The target was superoxide reductase from Eubacteriales: MTNGNMKKMRFYRCPACGNLLFSTDDADVTCCGAKLTNLVMHKPDEENALQIEHSDGEWYITAPHEMHREHYISFVAFLAGDTMIVKKQYPEWGLDVRLPYIRHGMLLWYCTRDGLFYQNI

The starting binder was a nanobody, numbered sequentially along its chain: QVQLQESGGGLVQPGGSLRLSCAASGDISSIRGMGWYRQSPGKQRELVATINGKGAVSHVYSVKGRFTISRENAKNAWYLQMNSLKPEDTGVYYCHAWLRGLGGSWGQGTQVTVSS

All structures and outcomes described here were computed, not measured.

With Gly103Tyr and Gly104Asn in CDR3, the binder was predicted to rank above the starting design. Both glycines had only grazed the target's Gln51. Tyr103 did no more, but Asn104 packed against Gln51 and hydrogen-bonded to the target's Glu53, which may have offset the loss of salt bridges from the binder's Arg45 and Arg100. This variant became the incumbent.

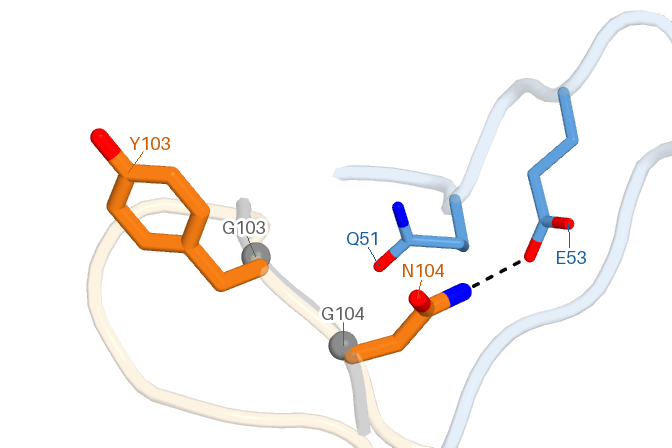
Gly103Tyr and Gly104Asn beside Gln51 and Glu53, with old side chains gray, new ones orange and target residues blue. Only one of the repeated predictions is pictured each time, with dashes for its possible hydrogen bonds; a bond that most other predictions lack is treated as absent in the text.

Trp98Ile and Arg100Tyr, also in CDR3, greatly weakened predicted binding. Trp98 had lain against the target's Gln51, Thr62, Ala63 and Pro64 and hydrogen-bonded to Thr62, while Arg100 only brushed its Glu46. The variant could not be placed reliably, perhaps because isoleucine lacked the ring's broad surface.

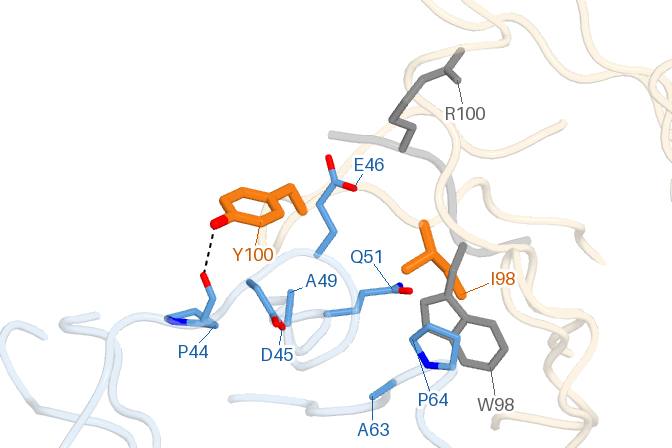
Trp98Ile and Arg100Tyr near the target's Glu46, Gln51, Ala63 and Pro64.

When the binder took on Asn52Ala in CDR2 and Leu102Asn in CDR3, its modelled engagement was severely impaired. Asn52 had packed on the target's Pro64 and hydrogen-bonded to its backbone, whereas alanine hardly reached it. Position 102 lost its backbone hydrogen bond to the target's Gln51, and the binder's Lys54 lost its salt bridge to the target's Glu47.

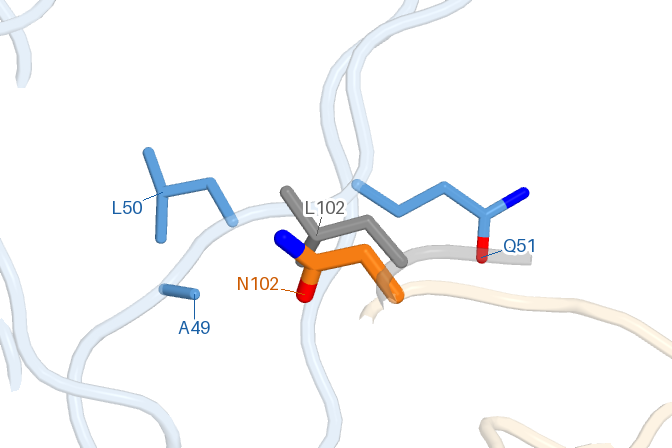
Leu102Asn beside the target's Ala49, Leu50 and Gln51.

For Asn104Ser, the prediction was binding about equal to the incumbent's. Serine gave up the packing on the target's Gln51 but kept the hydrogen bond to Glu53, suggesting that a small polar group sufficed. The incumbent kept Asn104.

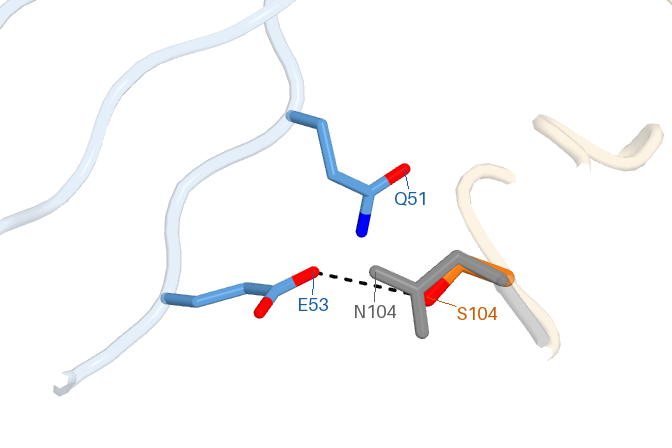
Asn104Ser beside the target's Gln51 and Glu53.

With Ala56Phe and Ser58Tyr in CDR2, the binder was expected to rank far below the incumbent. Phe56 extended alanine's contact with the target's Glu66 to Met67 and His68, and Tyr58 pressed on Trp93 and Gly94, which serine had skimmed. However, the binder's framework Leu47 lost its hold on the target's Gly94 and Asp96, so the bulky rings may have shifted the nanobody.

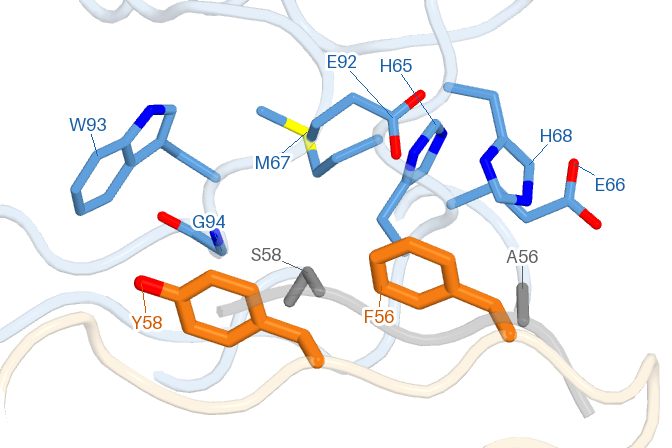
Ala56Phe and Ser58Tyr near the target's Glu66, Met67, His68, Trp93 and Gly94.

Trp98Phe and Arg100His left predicted binding essentially unchanged. Phenylalanine lost tryptophan's contacts with the target's Thr62 but still covered Gln51, Ala63 and Pro64. Histidine packed on and hydrogen-bonded to the target's Glu46, which arginine had only brushed. Gains and losses apparently balanced, and neither replacement was kept.

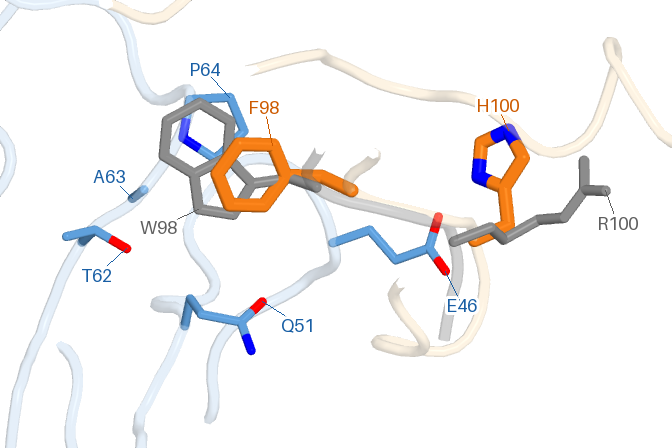
Trp98Phe and Arg100His with the target's Glu46, Gln51, Thr62, Ala63 and Pro64.

Once the binder carried Arg32His in CDR1 and Arg100Asn, its computed engagement fell sharply. Arg32 had packed on the target's Glu46 and hydrogen-bonded to its backbone, but His32 and Asn100 both made only glancing contact. Removing both positive charges beside this acidic helix was a plausible cause.

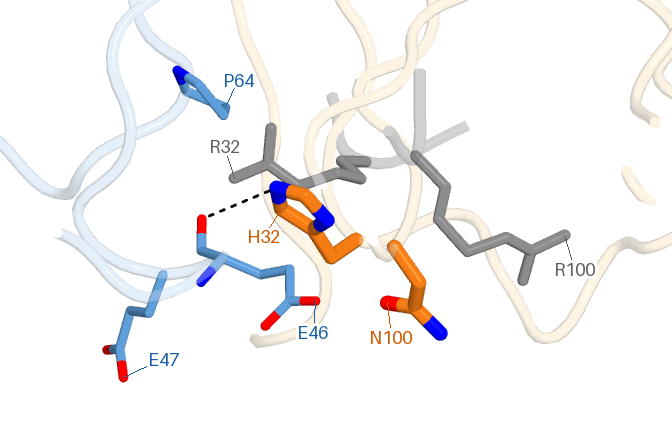
Arg32His and Arg100Asn near the target's Glu46, Glu47 and Pro64.

The prediction for Leu102Gln was improved binding. Leucine had offered only a backbone hydrogen bond to the target's Gln51. Glutamine kept it, packed on Ala49, and hydrogen-bonded to Gln119 and the backbone of Leu50. Its amide apparently reached polar partners that leucine could not use and the shorter asparagine had missed. This variant became the incumbent.

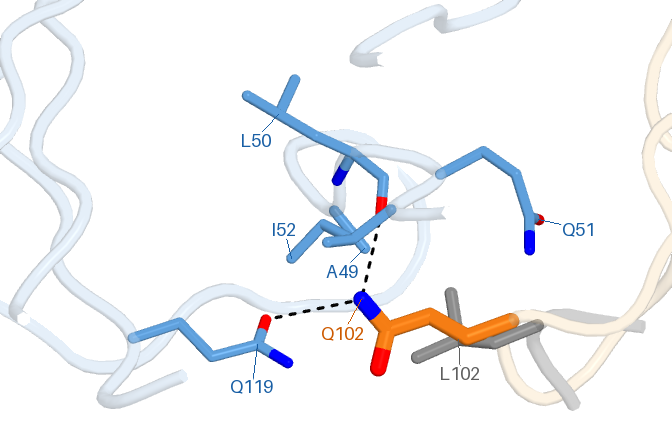
Leu102Gln among the target's Ala49, Leu50, Gln51 and Gln119.

With Ala56Thr and Val57Thr in CDR2, the binder was predicted to rank below the incumbent. Thr56 kept alanine's packing on the target's Glu66 and His68 and added a hydrogen bond to Glu66, while Thr57 lost valine's faint touch on His68. These contacts did not explain the decline.

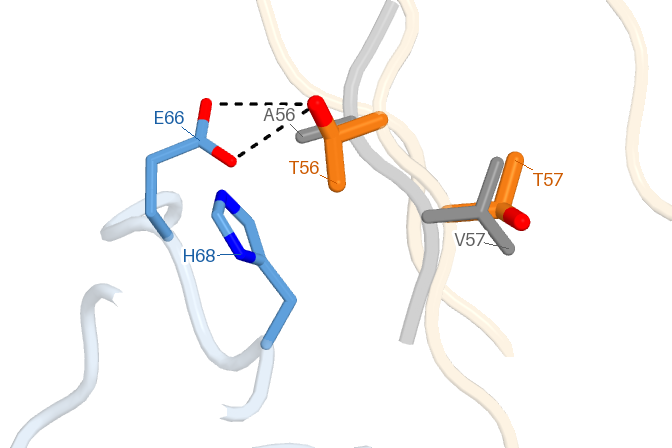
Ala56Thr and Val57Thr near the target's Glu66 and His68.

Met34Val in CDR1, together with Asn104Ser, left modelled binding about the same. Neither residue at position 34 contacted the target steadily, and Ser104 matched asparagine's contacts with the target's Gln51 and Glu53. The incumbent stood.

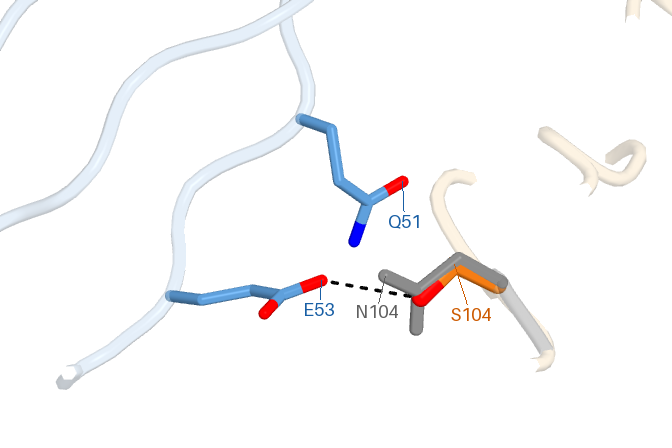
Asn104Ser next to the target's Gln51 and Glu53.

When the binder took on Gly101Glu and Tyr103Gly in CDR3, its expected engagement was impaired. Position 101 kept its backbone hydrogen bond to the target's Glu46, and position 103 still only grazed Gln51. The contacts gave no clear cause, though a new negative charge near Glu46 or a more flexible loop could have been responsible.

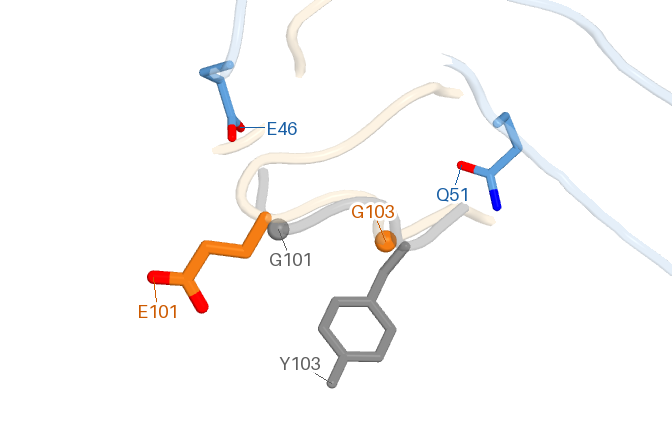
Gly101Glu and Tyr103Gly near the target's Glu46 and Gln51.

For His59Ile in CDR2 and Arg100Gln, the prediction was much weaker binding. The backbone of His59 had hydrogen-bonded to that of the target's Gly94, whereas Ile59 merely skimmed Glu92 and Trp93. Gln100 stayed as marginal to the target's Glu46 as arginine had been, but lacked its charge. Either change could have mattered.

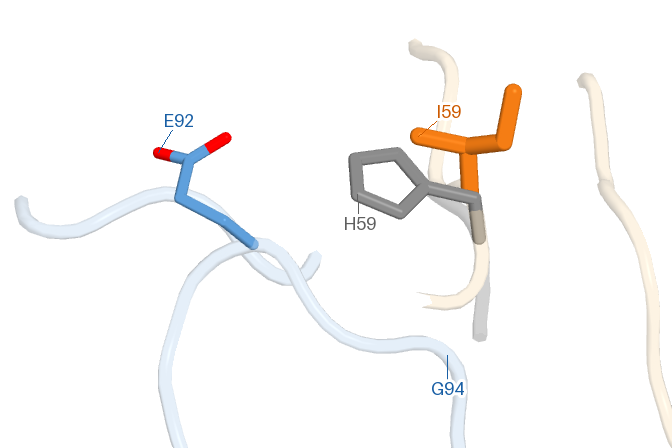
His59Ile near the target's Glu92 and Gly94.

With Gln102Leu and Tyr103Pro, the binder was predicted to rank far below the incumbent. No dependable pose emerged. Leucine could not reproduce glutamine's side-chain hydrogen bonds, but earlier designs had tolerated it, so proline may have done further harm by distorting CDR3.

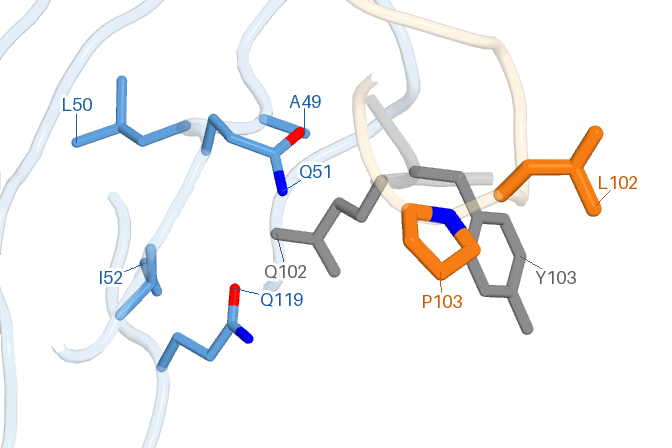
Gln102Leu and Tyr103Pro, laid onto the incumbent's pose, near the target's Leu50, Gln51 and Gln119.

Lys54Tyr in CDR2 and Gln102Met strongly weakened computed binding. Tyrosine could not replace lysine's salt bridge to the target's Glu47, and methionine lacked the amide suited to the target's Leu50 and Gln119. The binding position was too uncertain to show new contacts.

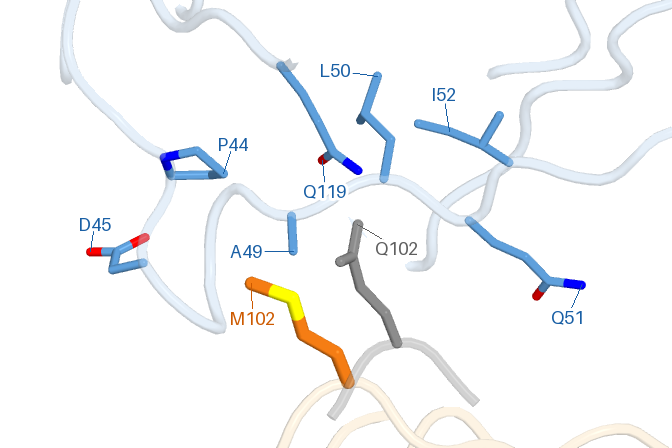
Gln102Met near the target's Ala49, Leu50, Gln51 and Gln119.

Once the binder carried Ala56Thr and Ser58Leu, its predicted engagement was enhanced. Leu58 packed on the target's Met67, Glu92 and Gly94, which serine had scarcely reached, while Thr56 kept contact with Glu66 but not His68. The binder's framework Lys64 gained a salt bridge to the target's Glu92, although its Asn52 and His59 lost their hydrogen bonds. Leucine plausibly filled the space without a ring's bulk, but it was never tested alone. This variant became the incumbent.

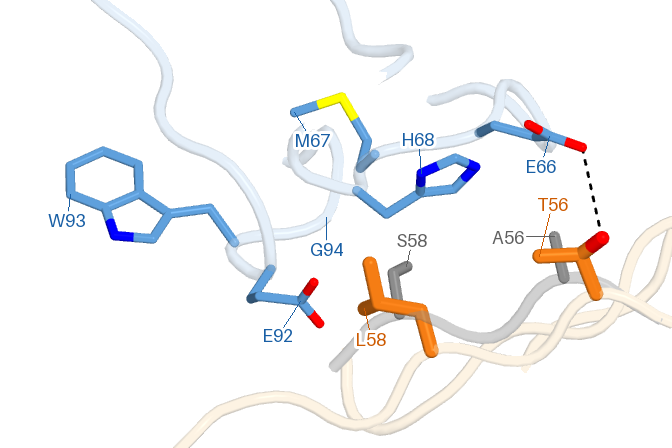
Ala56Thr and Ser58Leu near the target's Glu66, Met67, Glu92 and Gly94.

The prediction for Asn52Ile and His59Tyr was far weaker binding. Ile52 spread asparagine's contact with the target's Pro64 to His65 and Glu66, and Tyr59, like histidine, only brushed Glu92. Yet the binder's Lys54 and Lys64 both lost their salt bridges, which the added packing apparently could not repay.

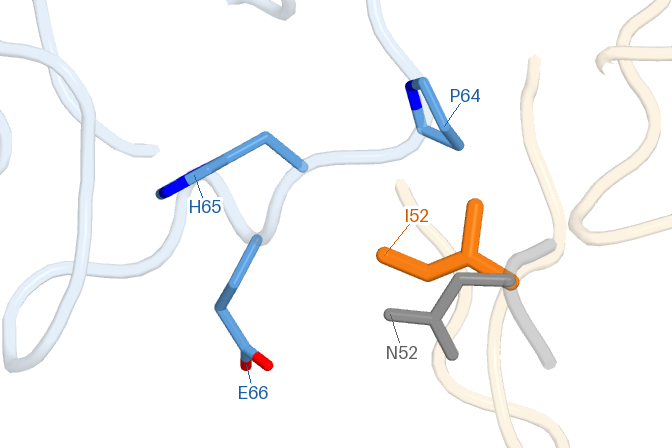
Asn52Ile beside the target's Pro64, His65 and Glu66.

With Arg100Gly and Tyr103Ile, the binder was expected to rank far below the incumbent. The old residues had only lightly touched the target's Glu46 and Gln51, so direct contacts did not explain why no credible pose was found. A change in the shape of CDR3 was one possibility.

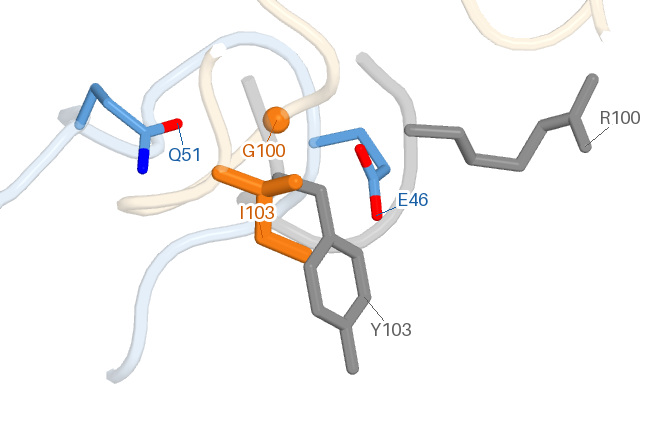
Arg100Gly and Tyr103Ile, laid onto the incumbent's pose, near the target's Glu46 and Gln51.

The best design combined Ala56Thr, Ser58Leu, Leu102Gln, Gly103Tyr and Gly104Asn. It had a confidently modelled interface and was predicted to bind far better than the start: QVQLQESGGGLVQPGGSLRLSCAASGDISSIRGMGWYRQSPGKQRELVATINGKGTVLHVYSVKGRFTISRENAKNAWYLQMNSLKPEDTGVYYCHAWLRGQYNSWGQGTQVTVSS

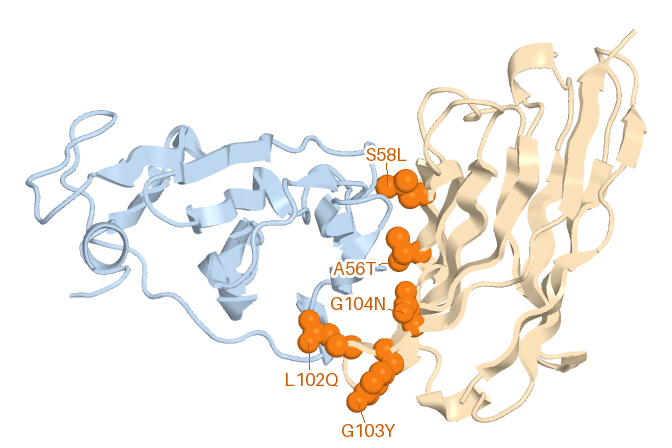
The final complex, with the target pale blue, the binder pale orange and the changed side chains as orange spheres.

In CDR3, the predictions favored an aromatic ring at position 98 over the target's Gln51, Ala63 and Pro64, and asparagine or serine at 104 facing its Glu53. Glutamine at 102, reaching the target's Leu50 backbone and Gln119, was the only replacement shown to help on its own. Elsewhere, the favored binder kept Arg32 and Lys54 against the target's acidic Glu46 and Glu47, Asn52 on its Pro64, and Lys64 against its Glu92. It paired a small residue at 56 with leucine at 58, beside the target's Met67 and Gly94. Unchanged framework residues also carried the interface, notably the binder's Leu47 on the target's Gly94 and Asp96, and its Gln44 and Arg45 on the target's Arg98.

The predictions disfavored aromatic rings at binder positions 56 and 58 together, glutamate at 101, proline at 103, and replacing Asn52 or His59. Arg100 also seemed worth keeping despite its faint contact, since only the variant with histidine there held its rank. All these warnings came from paired replacements, so none could be pinned on a single residue.